# Substitutions in a minibinder against a peptidoglycan binding-like domain

The target is a peptidoglycan binding-like domain-containing protein from Rhodospirillales.

Target sequence: MPNLYQLKSSIDESASADEDDVLAVKTALNRIGYYDDPGWGISSYPDRNLFDAIQKFQTDFGLTSDRVMKPGGPTEKELAARSPIYRCVRCGGPHGGVYGPICHKCLEREQNS

Starting binder sequence: SAAIRRFLRSPEMRRKFRKYAETPAGFRRLYERLVKMLGEEFPRLFPTDEKLWLFYKAIEREQ

Folding the sequences together gives this model.
Amino acid sequence: MPNLYQLKSSIDESASADEDDVLAVKTALNRIGYYDDPGWGISSYPDRNLFDAIQKFQTDFGLTSDRVMKPGGPTEKELAARSPIYRCVRCGGPHGGVYGPICHKCLEREQNS
Amino acid sequence: SAAIRRFLRSPEMRRKFRKYAETPAGFRRLYERLVKMLGEEFPRLFPTDEKLWLFYKAIEREQ
């Protein structure tokens, strides 16, 4: 079984955000209808819609609605329970687990080599 | 539009991108400032802060 993706740092409008953390959380929130991508795919940019989606998710599940996700905090735990994201065994990046323990990008790289 | 892209690639703007990109709120403020400063052509080229951020990341990869 692939390991769950875990935040490396806080996702916070006033702090530096890890690009893989942002991508993982956007993907998780998009899967359950809280985050709408802008039509050209989900990027690692921590946009306003991401923070709005975090806040809406927090409100809907009775969490502190502070627009912040802390590593190991209650928002991360709740999101992981409802929309699990996995850690790629090759690159460590987030993925949906569709292809097992390896993300789509790493599989394409290996198949094209 | 070449003039705006050339301005955004300048050493001054690269320093500003690095500084304001330290936080999501900071980068959004830079985008809003550029919308006000550069007139209507800028938001036609960069209709969202995300598109500007993608342009900045492409510049970084060139370094």
């Amino acid at each position: 079984m692939p390991n769950l993706y875990q935040l490396k740092s806080s996702i916070d409008e006033s702090a530096s955000a890890d690009e893989d953390d942002v991508l993982a959380v956007k993907t998780a929130l998009n899967r359950i209808g809280y985050y709408d991508d802008p039509g050209w795919g989900i990027s690692s940019y921590p946009d306003r819609n991401l923070f709005d989606a975090i806040q809406k998710f927090q409100t809907d599940f009775g969490l502190t609605s502070d627009r912040v996700m802390k590593p190991g905090g209650p928002t991360e735990k709740e999101l992981a329970a409802r929309s699990p994201i996995y850690r790629c065994v090759r690159c460590g990046g987030p993925h949906g687990g569709v292809y097992g323990p390896i993300c789509h990008k790493c599989l394409e790289r290996e198949q094209n080599s | 539009s070449a003039a705006i892209r050339r301005f955004l690639r300048s050493p001054e703007m690269r320093r500003k991108f690095r500084k304001y990109a330290e936080t999501p709120a900071g980068f959004r403020r830079l985008y809003e400032r550029l919308v006000k400063m550069l007139g209507e052509e800028f938001p036609r080229l960069f209709p969202t802060d995300e598109k500007l951020w993608l342009f900045y990341k492409a510049i970084e990869r060139e370094q």

All structures and changes in binding described here are computed predictions, not measurements.

## T23V/L54Y

Binder T23 lies in a loop against target S14 and A15, while L54, in helix 5, has no consistent target contact. With both substituted, predicted affinity decreases sharply, and the variant cannot be placed reliably on the target. Losing the threonine hydroxyl or adding a bulky ring could be responsible, but the two effects cannot be separated. The starting sequence remains the working design.

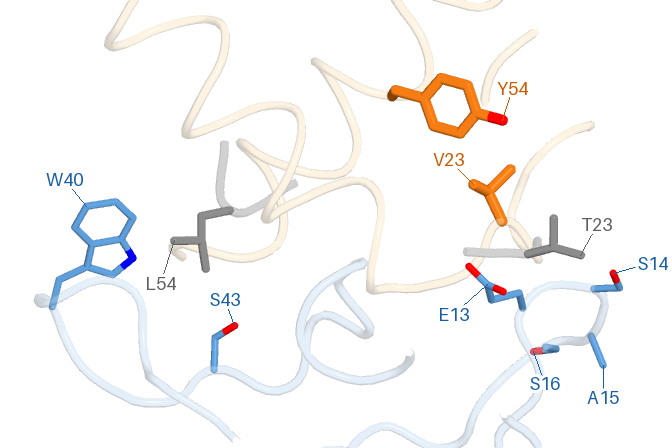
T23V/L54Y overlaid on the earlier pose near target S14, A15 and W40, with old side chains in gray, new ones in orange and target residues in blue. Here and below, any dashes link polar atoms that lie close in one sampled model; a bond that most other predictions lack is treated as absent in the text.

## R28K

R28, in binder helix 3, forms a salt bridge with target E13 and rests against the like-charged target R48. The lysine variant is expected to be a much weaker binder and is dropped. No dependable binding mode emerges. Because lysine keeps the charge, the result suggests that arginine's broad, flat end matters here.

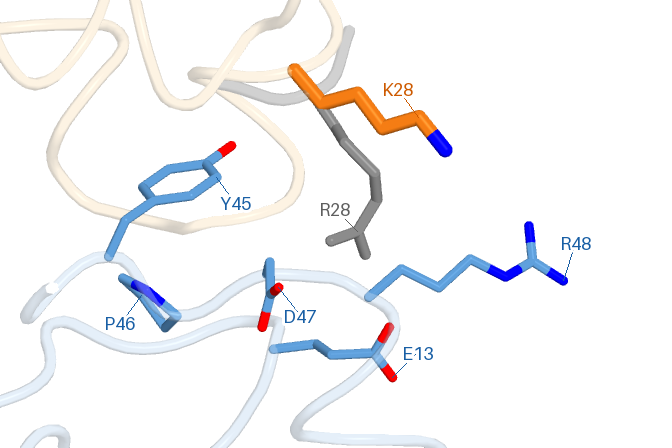
R28K with target E13, D47 and R48.

## A25R

Binder A25, in helix 3, touches target E13 and shares a backbone-to-backbone hydrogen bond with it. Predicted affinity increases with arginine, and this variant becomes the working design. R25 preserves both interactions and adds a salt bridge to E13 and a hydrogen bond to target S14. A long, positive side chain probably suits this acidic, polar loop.

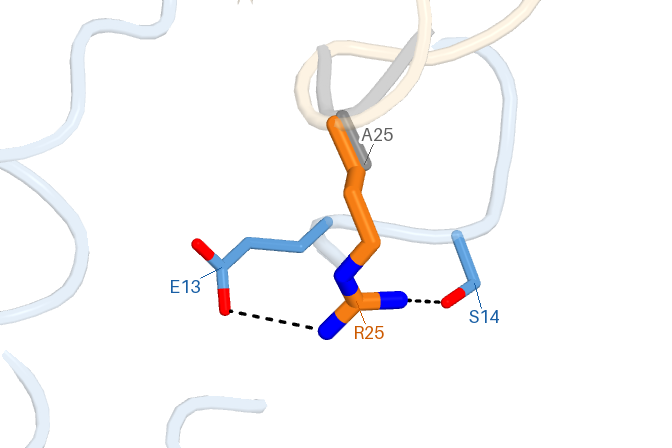
A25R with target E13 and S14.

## R28P

In the new working design, binder R28 still pairs with target E13 and lies against target R48. Proline brings a large decrease in predicted affinity and is not kept. P28 only grazes target Y45. Binder P24 gains contact with target A15 and binder E50 with target W40, but binder E22 and T23 lose their hold on the target's S14 to S16 stretch. Proline likely leaves too little side chain and may distort helix 3.

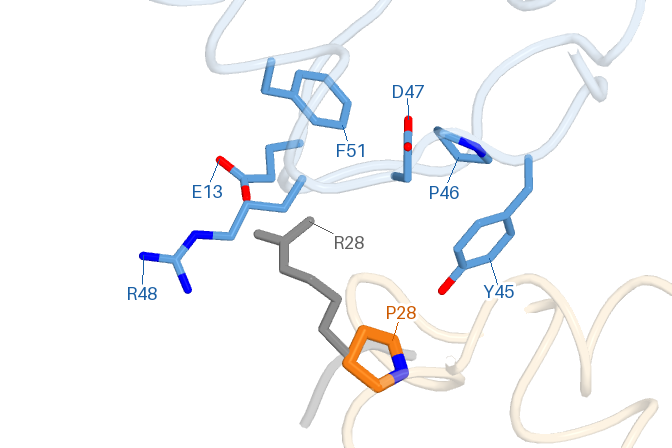
R28P with target E13, Y45 and R48.

## D49A/E50V

Both of these helix 5 residues of the binder lie against target Y45. D49 hydrogen-bonds to it, while E50 hydrogen-bonds to target S43 and sits near the like-charged target D47. The double variant is expected to bind far more weakly and is discarded. Its position on the target is uncertain. Neither new side chain can form hydrogen bonds, a plausible cause, although the share of each is unknown.

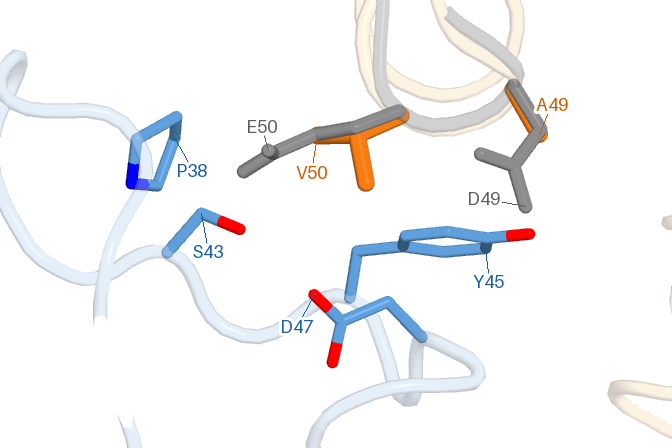
D49A/E50V overlaid on the earlier pose, with target S43, Y45 and D47.

## R28F/K51R

Binder R28 contacts target E13 and R48, whereas binder K51, in helix 5, has no stable contact at this stage. This variant is expected to be a stronger binder, and both substitutions enter the working design.

F28 settles against target Y45, D47, R48 and F51, and binder E32 gains a salt bridge to target R48. Binder R51 makes no lasting contact. The ring plausibly covers this partly aromatic patch while removing a positive charge beside R48, but neither substitution is tested alone, so the gain belongs to the pair.

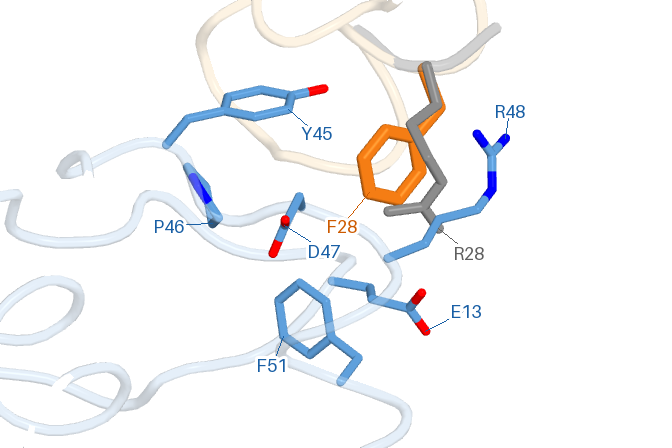
R28F with target Y45, D47, R48 and F51.

## W53F

W53, in binder helix 5, touches target E19, S44 and Y45. Phenylalanine leaves predicted affinity essentially unchanged, and the working design keeps tryptophan. F53 reaches only Y45. Binder D49 gains contact with target D47 and a hydrogen bond to the target R48 backbone, while the links from binder R25, F28 and K57 to target S14, Y45 and E19, respectively, disappear. The smaller ring appears sufficient, or these shifts may offset each other.

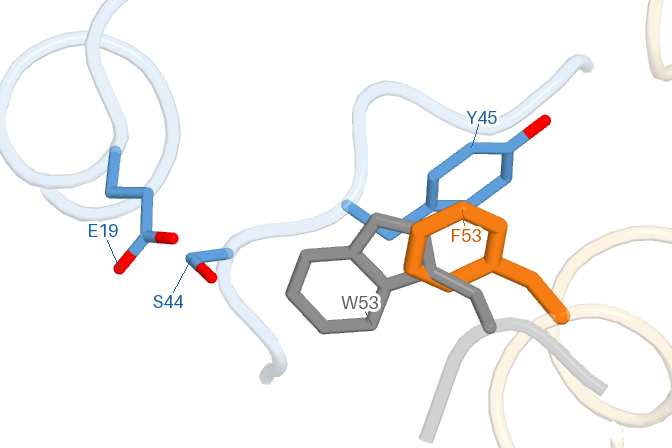
W53F with target E19, S44 and Y45.

## D49E

Binder D49 rests against target Y45 and hydrogen-bonds to it. When it is lengthened to glutamate, predicted affinity falls steeply, so aspartate stays. E49 still touches Y45 and forms a salt bridge with target R48, but the hydrogen bond is gone, as is the contact between binder F28 and Y45. The longer side chain may fit poorly here despite the added charge pairing.

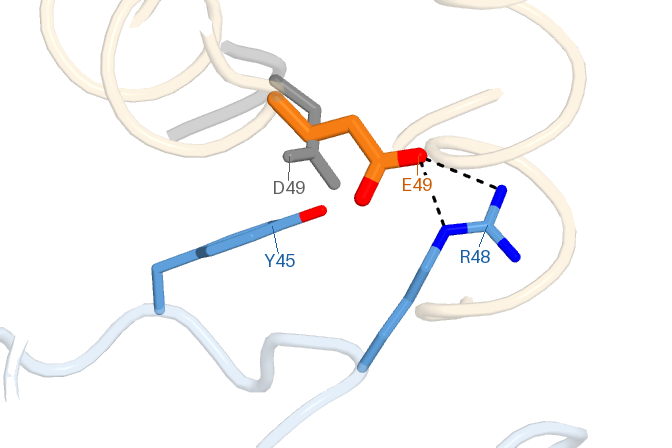
D49E with target Y45 and R48.

## P24D

P24, early in binder helix 3, nestles against target E13, P46 and F51. A much weaker binder is expected with aspartate, and the substitution is rejected. The model finds no reliable arrangement for the complex. Replacing a compact, rigid ring with a negative charge is probably costly beside two nonpolar residues and a glutamate.

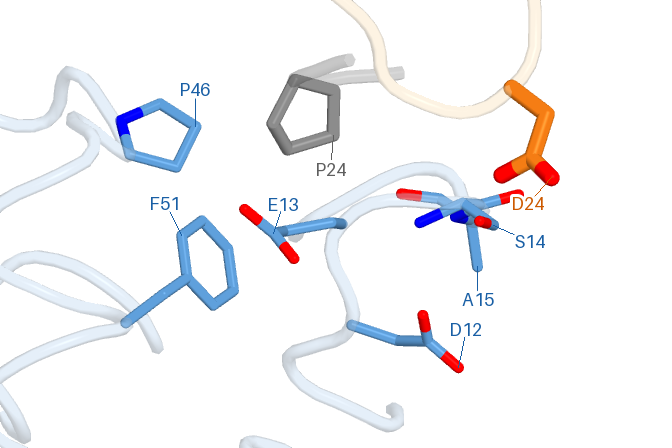
P24D overlaid on the earlier pose, with target E13, P46 and F51.

## E50K

Binder E50 hydrogen-bonds to target S43 and lies along target Y45. Reversing its charge greatly decreases predicted affinity, and the working design is unchanged. K50 keeps the Y45 contact and forms a salt bridge with target D37, but it no longer bonds to S43, and binder F28 loses Y45. The new ion pair apparently cannot replace what the carboxylate provides.

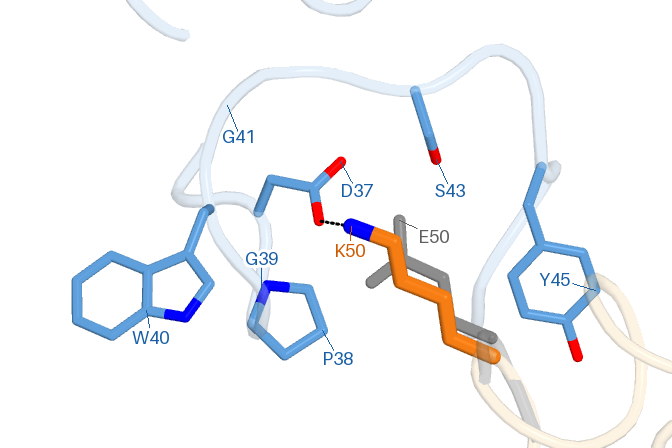
E50K with target D37, S43 and Y45.

## R25W

Binder R25 engages target E13 through its backbone and a salt bridge, and hydrogen-bonds to target S14. The tryptophan variant is expected to be a far weaker binder, so arginine is retained. No trustworthy complex is obtained. Since alanine is tolerated here, lost charge is unlikely to be the whole cause, and the bulky ring may crowd the target loop.

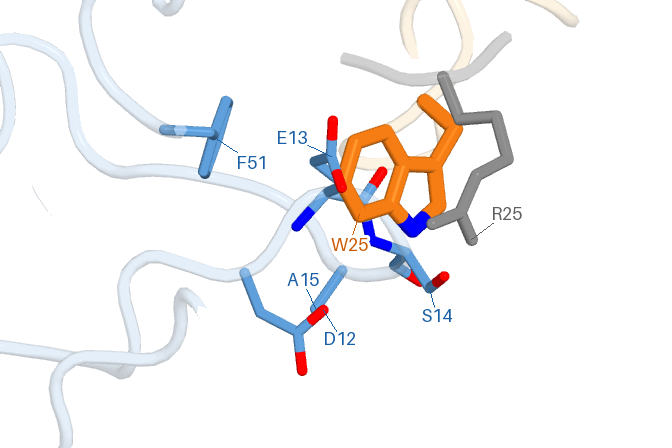
R25W overlaid on the earlier pose, with target E13 and S14.

## P24Y/F28K

Binder P24 touches target E13, P46 and F51, and binder F28 covers target Y45, D47, R48 and F51. Together the substitutions cause a large drop in predicted affinity, and neither is carried forward. Y24 forms a backbone hydrogen bond with E13 and spreads over much of the patch that F28 held. K28 only brushes Y45, and binder E32 loses its salt bridge to R48. The earlier R28K result makes lysine a suspect, but tyrosine may also contribute.

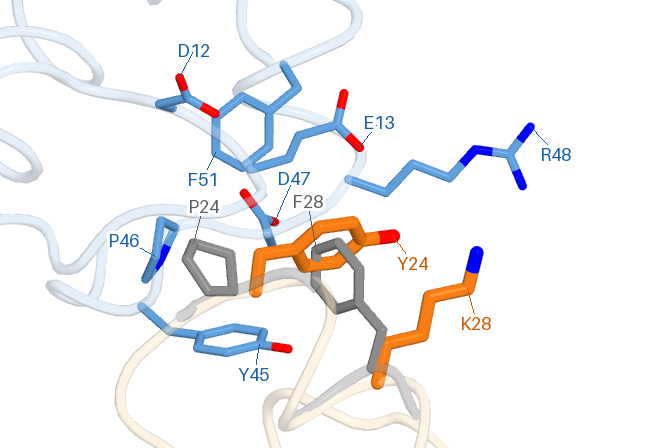
P24Y/F28K with target E13, Y45, R48 and F51.

## R25L

This substitution replaces binder R25, the partner of target E13 and S14, with a branched nonpolar residue. Predicted affinity decreases markedly, and R25 stays. The variant has no well-defined placement. As with tryptophan, the likely problem is hydrophobic bulk against a polar loop, with no charge pairing to compensate.

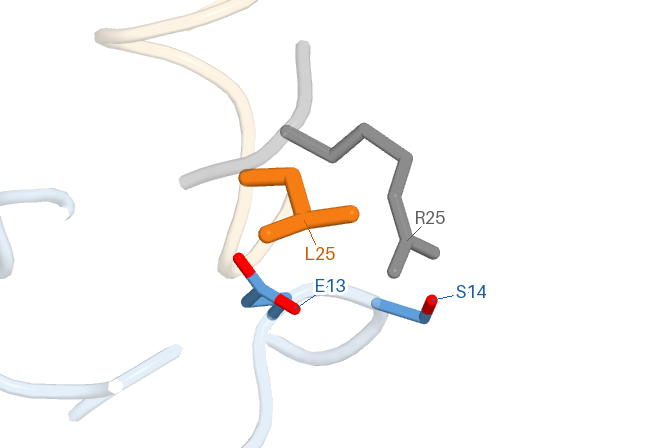
R25L overlaid on the earlier pose, with target E13 and S14.

## E50L

Leucine takes the place of binder E50, which bonds to target S43 and touches target Y45. The result is expected to be a much weaker binder and is set aside. The model cannot settle on a complex. Leucine offers similar bulk but no carboxylate, so this result and E50K both point to a need for the acidic group.

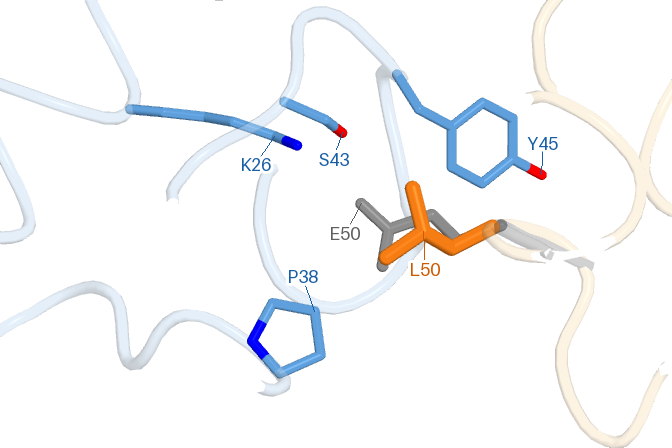
E50L overlaid on the earlier pose, with target K26, S43 and Y45.

## F27W

F27, in binder helix 3, leans on target Y45. Predicted affinity decreases with tryptophan, and phenylalanine is kept. W27 still meets Y45, but binder F28 loses that contact and binder W53 loses target S44. The larger ring may nudge its neighbors out of place without finding a new partner.

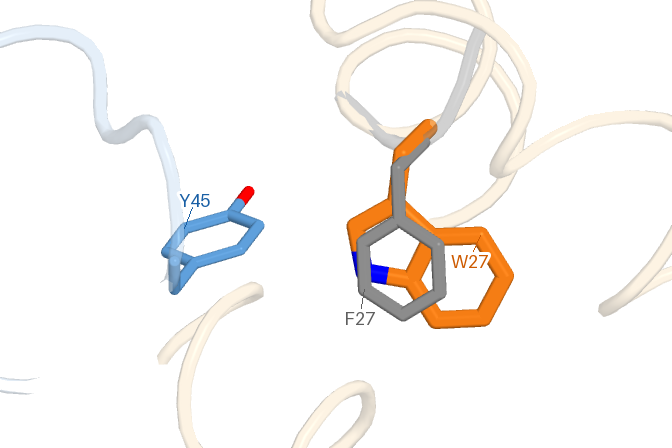
F27W with target Y45.

## E32D

E32, in binder helix 3, forms a salt bridge with target R48. With aspartate, the design is expected to be a stronger binder, and it becomes the working design.

D32 maintains the salt bridge. Binder F28 gains contact with target E13 and a hydrogen bond from its own backbone to R48, and binder D49 now touches target D47. Binder R25, F28 and W53 release target S14, Y45 and S44, respectively. The shorter acid may hold R48 closer to helix 3, in a better position for the neighboring interactions.

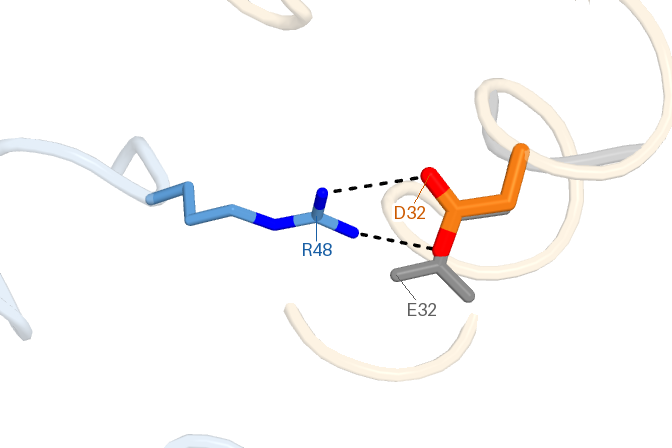
E32D with target R48, the earlier binder overlaid on the new pose.

## A21L/D49E

A21, in binder helix 2, has no regular target contact. Binder D49 now touches target Y45, D47 and R48, with hydrogen bonds to Y45 and the R48 backbone. Predicted affinity decreases greatly for this pair, which is not adopted.

L21 finds no steady partner. E49 keeps the Y45 hydrogen bond and gains a salt bridge to R48, but loses D47 and the backbone bond. Binder E50 also loses D47, along with a salt bridge to target K26. Binder R25, W53 and K57 regain target S14, S44 and E19, respectively. Given its earlier result alone, D49E is the likelier cause, perhaps because its extra length disturbs this tight cluster.

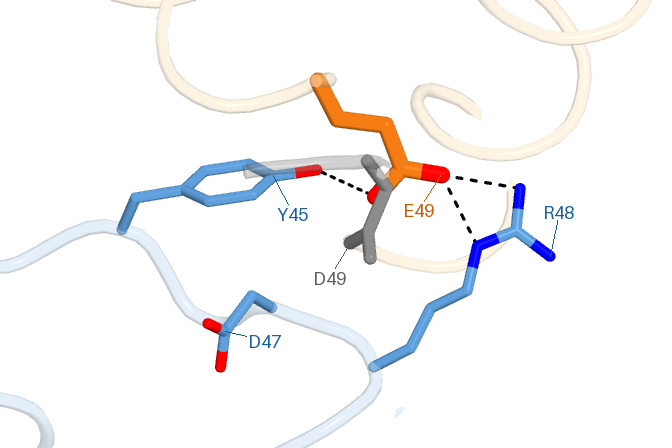
D49E with target Y45, D47 and R48.

## W53F/K57R

At this point binder W53 touches only target Y45, and binder K57, also in helix 5, has no persistent contact. The variant is expected to bind about as well as the working design, which stays in place. F53 preserves the Y45 contact, and R57 just skims target S44. This again suggests that either ring serves at position 53.

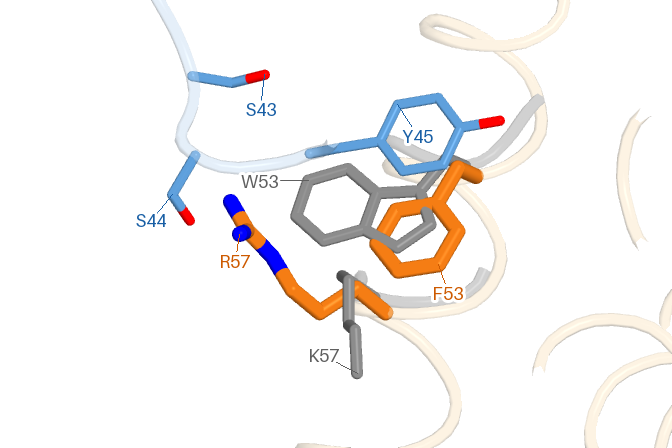
W53F/K57R with target S43, S44 and Y45.

## The best design and what the target favors

The best design carries A25R/R28F/E32D/K51R. It is expected to be a much stronger binder than the starting sequence, and its interface is predicted with confidence.

Final binder sequence: SAAIRRFLRSPEMRRKFRKYAETPRGFFRLYDRLVKMLGEEFPRLFPTDERLWLFYKAIEREQ

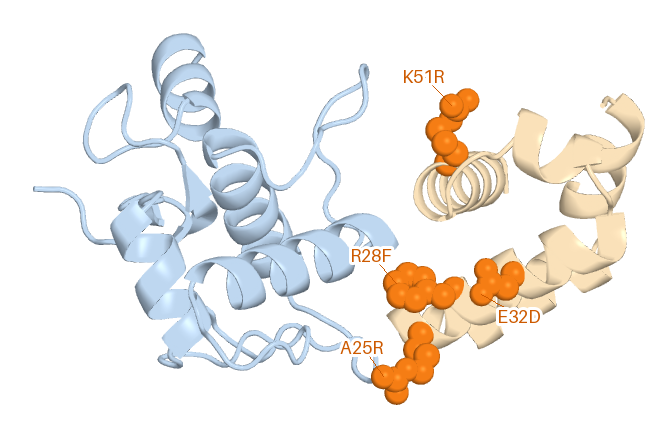
The whole final complex, with the target in pale blue, the binder in pale orange and side chains that differ from the start as orange spheres.

The predictions favor an interface carried by binder helices 3 and 5 and centered on target E13, Y45 and R48. In helix 3, they favor proline at 24 against target P46 and F51, and arginine at 25 to pair with E13. Phenylalanine suits position 27 beside Y45. It also appears to suit position 28 beside R48 and F51, although it arrives together with K51R. A short acid at 32 is preferred as the partner for R48. In the preceding loop, binder T23 stays against target S14 and A15.

In helix 5, the predictions favor aspartate at 49, bonded to target Y45 and the R48 backbone, and glutamate at 50, engaging target S43 and K26. Position 53 accepts tryptophan or phenylalanine against Y45. Binder R51 and L54 touch target W40 in the final model, but their separate contributions are untested.

The predictions disfavor aspartate at binder position 24, bulky hydrophobic residues at 25, a larger ring at 27, lysine or proline at 28, a longer acid at 49 and loss of the acid at 50. A new salt bridge is not enough by itself: D49E and E50K each add one while displacing existing interactions, and both greatly decrease predicted affinity.